# Fitting a helical minibinder to Cadherin-23

How does a binder grip a surface where acids, arginines and exposed loop backbone lie side by side, with few greasy patches? A cadherin domain of human Cadherin-23 poses this problem to a 63-residue, two-helix minibinder. All structures and binding outcomes here are computed, not measured.

Target: SPFGYNVSVNENVGGGTAVVQVRATDRDIGINSVLSYYITEGNKDMAFRMDRISGEIATRPAPPDRERQSFYHLVATVEDEGTPTLSATTHVYVTIVDENDNAPMF

Starting binder: NKKKKEEDARLIRMIMKLIRMIIEQIKEIKQASPEERPYYIKELIKMLILLAELIIEFIKSQQ

Predicted starting complex, target first:
Amino acid sequence: SPFGYNVSVNENVGGGTAVVQVRATDRDIGINSVLSYYITEGNKDMAFRMDRISGEIATRPAPPDRERQSFYHLVATVEDEGTPTLSATTHVYVTIVDENDNAPMF
Amino acid sequence: NKKKKEEDARLIRMIMKLIRMIIEQIKEIKQASPEERPYYIKELIKMLILLAELIIEFIKSQQ
């Protein structure tokens, strides 16, 4: 089965904060294909965005009336330029860590 | 020969997919919030650089 990614992100990070880089395992030296990446499942309230070219997942600005979830299970899909188009999926598990409660103590 | 024609077809498919992605990216930029627009623009620049590289590769393969 495909490998997944396990990452943690602090809840107070701003929009555009990099979360993880998803990469197809067969990337060769040079340009052998044009891959496009997107999130197909689990992106509730559009919490994340995915760079279509690089496969980087990053945070989006918080929704106006939505509290941040503490855990997301995203499914990322990659497609090539073939005829027929070939695709693959992988799993990204994002844990939101509460950083505000860890203020330094004296 | 057949292998060269297959490689030309592959390069053309790659170029055409990238052009489609660029067109969609321009639409995304027009609709993006001011906070996110710079990220979409950075992605577009990556797409344009890759397109230039593919076009150069295709031209070289015809010589």

Each design is compared with its parent, the best binder so far. Residues belong to the binder unless marked as the target's.

## M14Q and E43T

Problem: On helix 1, M14 rests against target N32, S33, V34 and E81. On helix 2, E43 pairs with target R49 but sits beside target D51. Would M14Q with E43T leave binding unaffected?

Solution: No, predicted binding rises, and this becomes the parent. Q14 hydrogen-bonds to the target's N32 backbone and E81, T43 bonds to target D51, and E36 gains a salt bridge to target R49. Relieving repulsion between two acids plausibly helps, though neither swap is isolated.

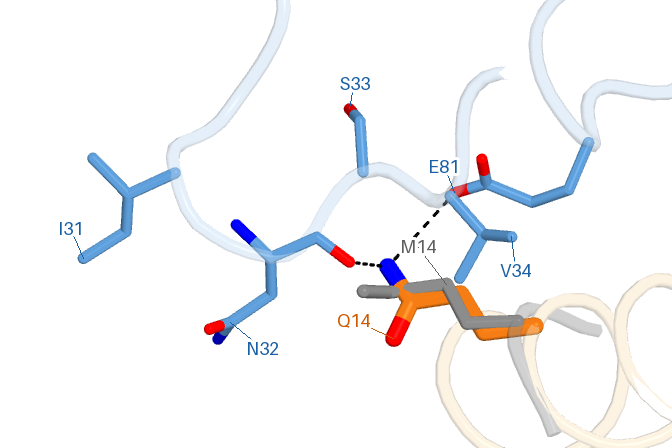
M14Q near target N32, V34 and E81, with the old side chain gray, the new orange and target residues blue. Dashes in these pictures mark polar contacts in a single prediction; the description keeps to bonds found in a majority of the models.

## Y39A and K46E

Problem: On helix 2, Y39 touches target R49 and bonds to the target's D51 backbone, while K46 pairs with that aspartate. Do Y39A and K46E hurt binding?

Solution: No, the prediction is essentially neutral, and the parent stays. A39 only grazes target R49, and E46 puts like charge near target D51, suggesting that the lost bonds are dispensable.

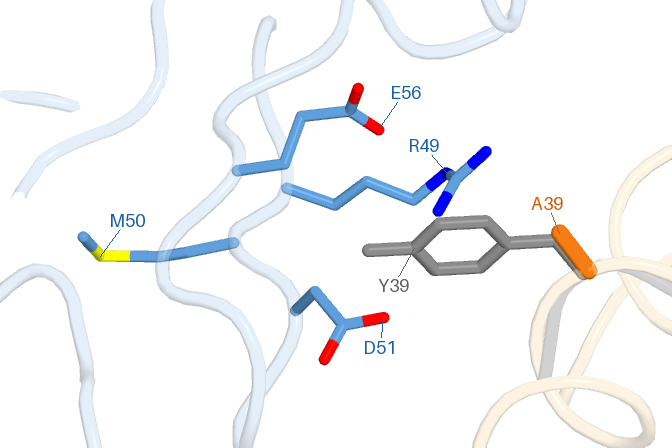
Y39A beside target R49 and D51.

## M16K and E36D

Problem: M16 has no lasting target contact, while E36 bridges target R49 and R60 and touches target P61. What is the consequence of M16K with E36D?

Solution: Reduced predicted binding, so the parent stays. K16 remains off the interface, and D36 keeps only target R60. The shorter acid probably cannot span both arginines.

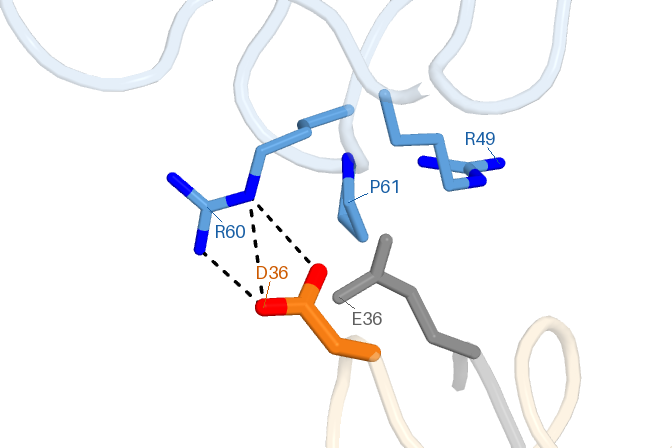
E36D among target R49, R60 and P61.

## L11F and Y39A

Problem: L11, on helix 1, lacks a steady target partner, and Y39 lies against target R49 and D51. How would you describe the impact of L11F with Y39A?

Solution: Slightly positive, by prediction, and both swaps carry forward. F11 finds no steady partner either, and A39 gives up the backbone bond, so the contacts do not explain the gain.

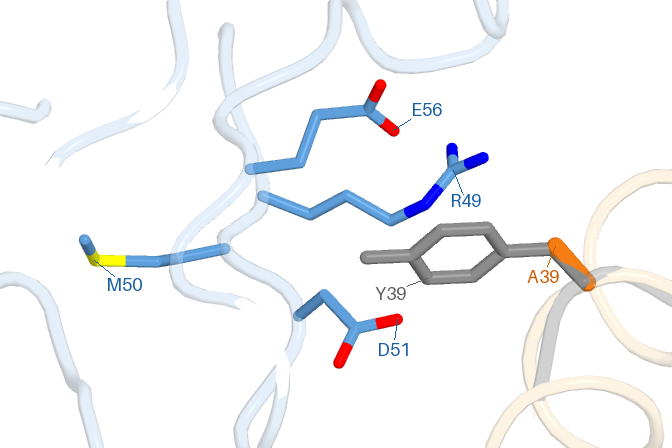
Y39A with target R49, M50 and D51.

## E36D and E57K

Problem: E36 still spans target R49 and R60, while E57 lies off the interface. Is it true that E36D with E57K leaves binding unaffected?

Solution: No, computed binding drops, and the parent stands. D36 again loses target R49 and P61. Two losses with different companion swaps suggest that glutamate's extra carbon matters.

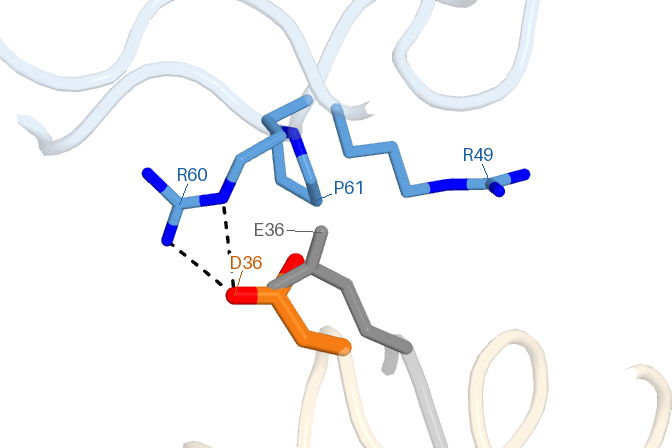
E36D facing target R49, R60 and P61.

## A39D and M47W

Problem: On helix 2, A39 grazes target R49, and M47 leans on target R52. Before we order A39D with M47W, does binding suffer?

Solution: Yes, predicted binding suffers badly, and neither swap is kept. No reliable bound arrangement emerges to explain why. A bulky ring may not fit where flexible methionine does, but the new acid could also be responsible.

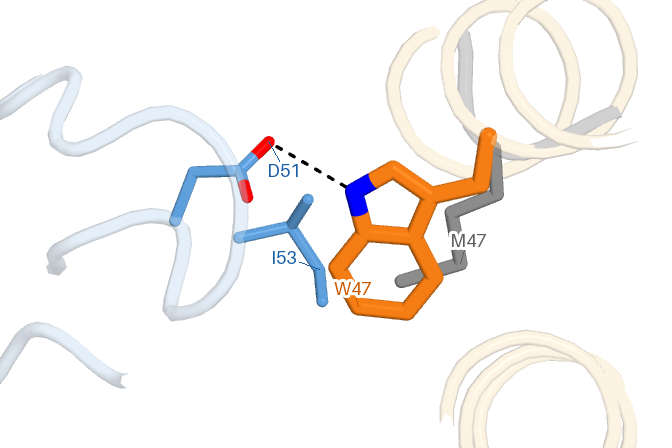
M47W near target D51 and I53, with the old binder overlaid on the new pose.

## I23T, Y40L and K46R

Problem: I23 has no steady target contact, Y40 touches target R49, and K46 meets target D51 and I53. How would you summarise I23T, Y40L and K46R together?

Solution: Enhanced predicted binding, giving a new parent. L40 still touches target R49, and R46 keeps only target I53. On helix 1, Q25 gains a hydrogen bond to target R52, and E28 a salt bridge to target R49. Better engagement of these arginines may explain the gain, though no single swap can claim it.

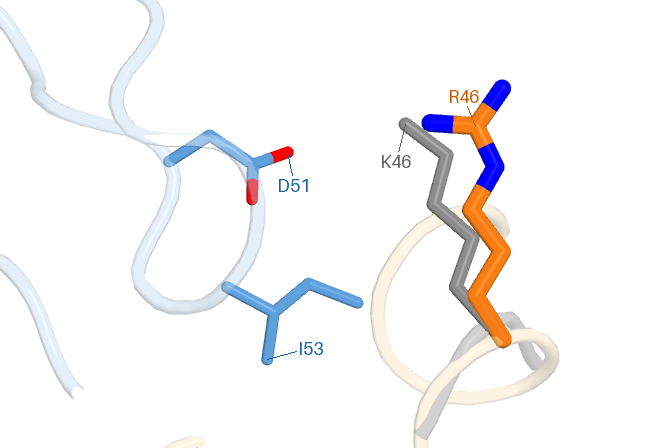
K46R beside target D51 and I53.

## Q14L, E28Y and R46M

Problem: Q14 bonds to target N32 and E81, E28 bridges target R49 and R52, and R46 touches target I53. What impact do Q14L, E28Y and R46M have?

Solution: Strongly negative, by prediction, so the parent stays. L14 packs without hydrogen bonds, Y28 scarcely reaches target R49, and M46 loses steady contact. Removing the acid between two arginines is a likely cost, though three swaps share the suspicion.

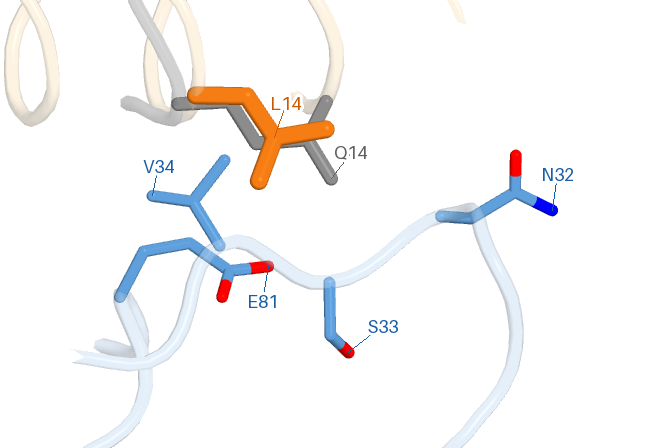
Q14L against target N32, V34 and E81.

## T43A and R46K

Problem: T43 hydrogen-bonds to target D51, and both it and R46 touch target I53. Would T43A with R46K leave binding unaffected?

Solution: Yes, modelled binding is essentially unaffected, and the parent remains. A43 loses the bond, while K46 retains the packing. Perhaps lacking a negative charge matters more at position 43 than offering a hydroxyl.

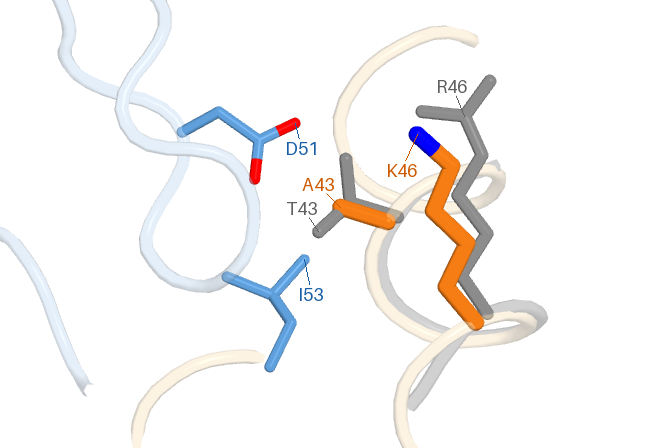
T43A and R46K near target D51 and I53.

## M21L and L40Y

Problem: M21, on helix 1, lies against target S36 and R52, and L40 against target R49. Do M21L and L40Y hurt binding?

Solution: No, they are predicted to be about neutral, and the parent is retained. L21 keeps only target S36, and Y40 touches target R49. New bonds from K17 to the target backbone may offset the lost contacts.

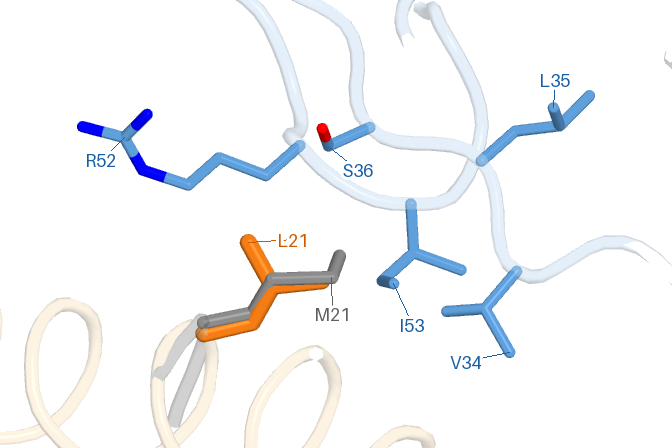
M21L near target S36, R52 and I53.

## M21W and L40W

Problem: Again M21 meets target S36 and R52, and L40 meets target R49. What follows for binding from M21W with L40W?

Solution: Greatly reduced predicted binding, so both swaps are dropped. The binder's placement is too uncertain to read contacts from. Two large rings may overcrowd the interface.

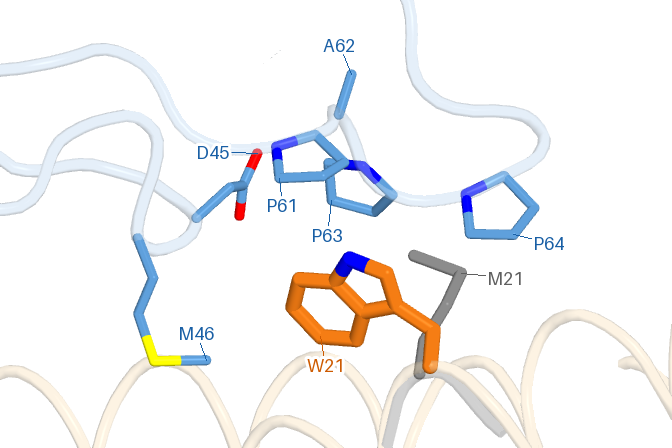
M21W near target D45, M46 and P61, with the old binder superimposed on the new pose.

## E24D and Q62N

Problem: E24 just brushes target R52, and Q62, near the binder's end, has no steady partner. How would you rate the impact of E24D with Q62N?

Solution: Negligible, by prediction, leaving the parent in place. D24 still brushes that arginine and N62 stays free, as suits conservative swaps at the margins.

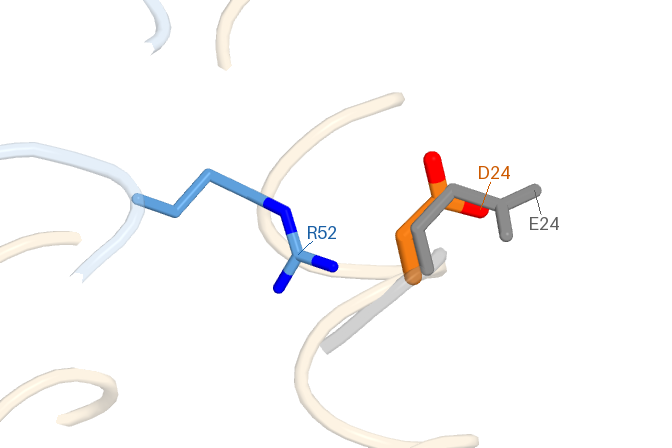
E24D beside target R52.

## E35L and L40Y

Problem: On helix 2, E35 rests on target P61, and L40 on target R49. Is binding indifferent to E35L with L40Y?

Solution: No, predicted binding falls, and the parent stays. Both new residues keep those partners, but Q25 loses target R52 and E28 loses its bridge to target R49. That bridge survives when L40Y accompanies M21L, so its loss may matter.

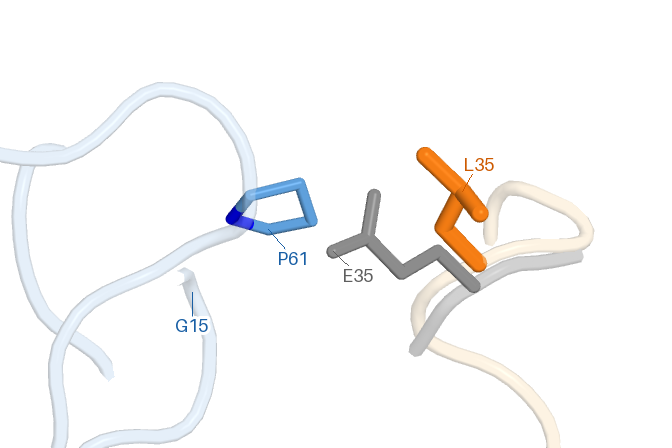
E35L near target G15 and P61.

## R13H and Q14G

Problem: R13 touches target E81, and Q14 bonds to target N32 and E81. Before we order R13H with Q14G, does the pair hurt binding?

Solution: No, the computed effect is essentially neutral, and the parent continues. H13 keeps its contact, while G14 loses both hydrogen bonds, suggesting that they contribute little.

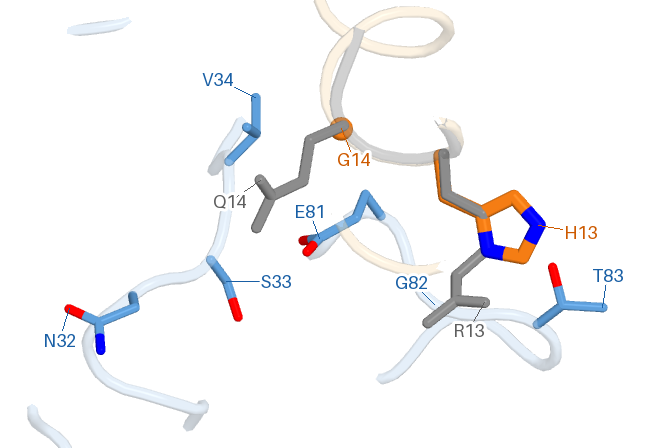
Q14G and R13H beside target N32, V34 and E81.

## M21W and M47V

Problem: M21 contacts target S36 and R52, while M47 contacts target R52 and I53. How would you sum up M21W with M47V?

Solution: Sharply reduced predicted binding, and the parent holds. No dependable placement emerges. Both designs containing W21 fare this way, hinting at excess bulk, although neither isolates it.

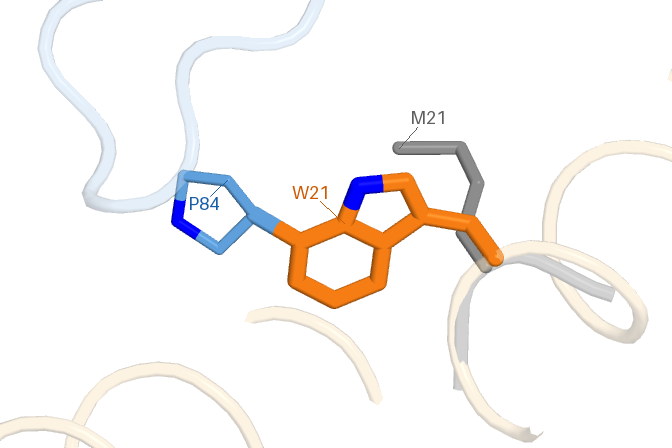
M21W near target P84, with the old binder laid over the new pose.

## Q14K, E24R and P38E

Problem: Q14 bonds to target N32 and E81, E24 skims target R52, and P38 lacks steady contact. What is the impact of Q14K, E24R and P38E?

Solution: Negligible in the prediction, so the parent stays. K14 retains the bond to the target's N32 backbone. R24 lies against target R52 despite their like charges, perhaps tolerated because this position is peripheral.

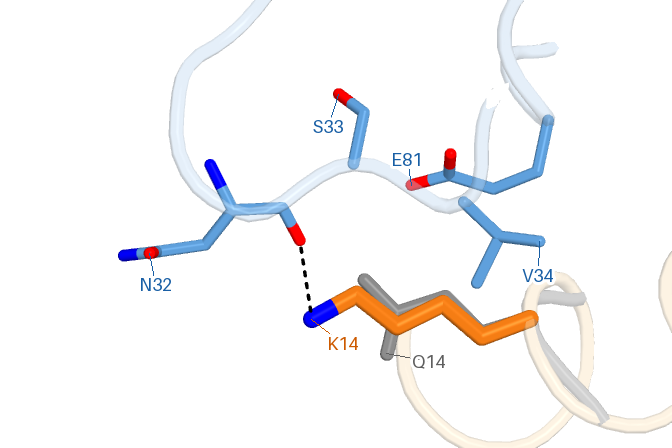
Q14K near target N32, V34 and E81.

## K17S and L40D

Problem: K17 lies along target V34, L35, D80 and E81, bonding to the target's S36 and D80 backbone. L40 touches target R49. Would K17S with L40D leave binding unaffected?

Solution: No, predicted binding drops steeply, and neither swap is kept. S17 hardly reaches the target. D40 pairs with target R49, but E28 loses that bridge. Losing lysine's long reach is a likely cause, though D40 may contribute.

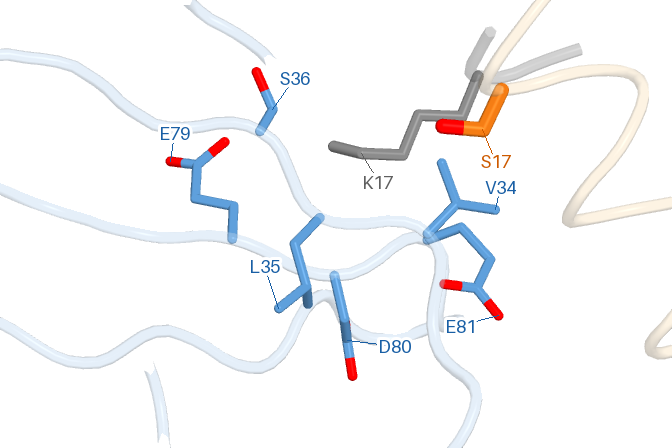
K17S among target V34, S36, D80 and E81.

## What this target asks of a binder

The best design carries L11F, M14Q, I23T, Y39A, Y40L, E43T and K46R, and is predicted to bind far better than the start.

Final binder: NKKKKEEDARFIRQIMKLIRMITEQIKEIKQASPEERPALIKTLIRMLILLAELIIEFIKSQQ

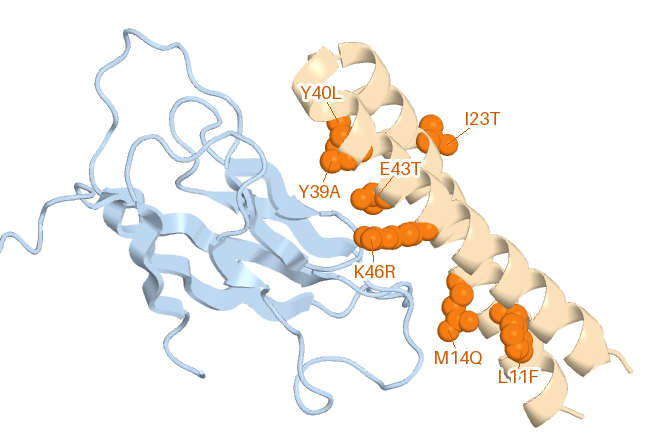
The final complex, with the target pale blue, the binder pale orange and changed side chains as orange spheres.

The predictions favor glutamates at binder positions 28 and 36, each spanning two of the target's arginines R49, R52 and R60. They favor a long lysine at 17 reaching target S36 and D80, and flexible nonpolar residues at 21 and 47, with methionine or leucine serving at 21. A small neutral residue suits 43, beside target D51, and leucine suits 40. Positions 14, 24 and 46 accept some variety.

Because swaps come in groups, the cautions are inferences: avoid shortening 17 or 36, removing the acid at 28, placing an acid at 43, or putting tryptophan at 21 or 47.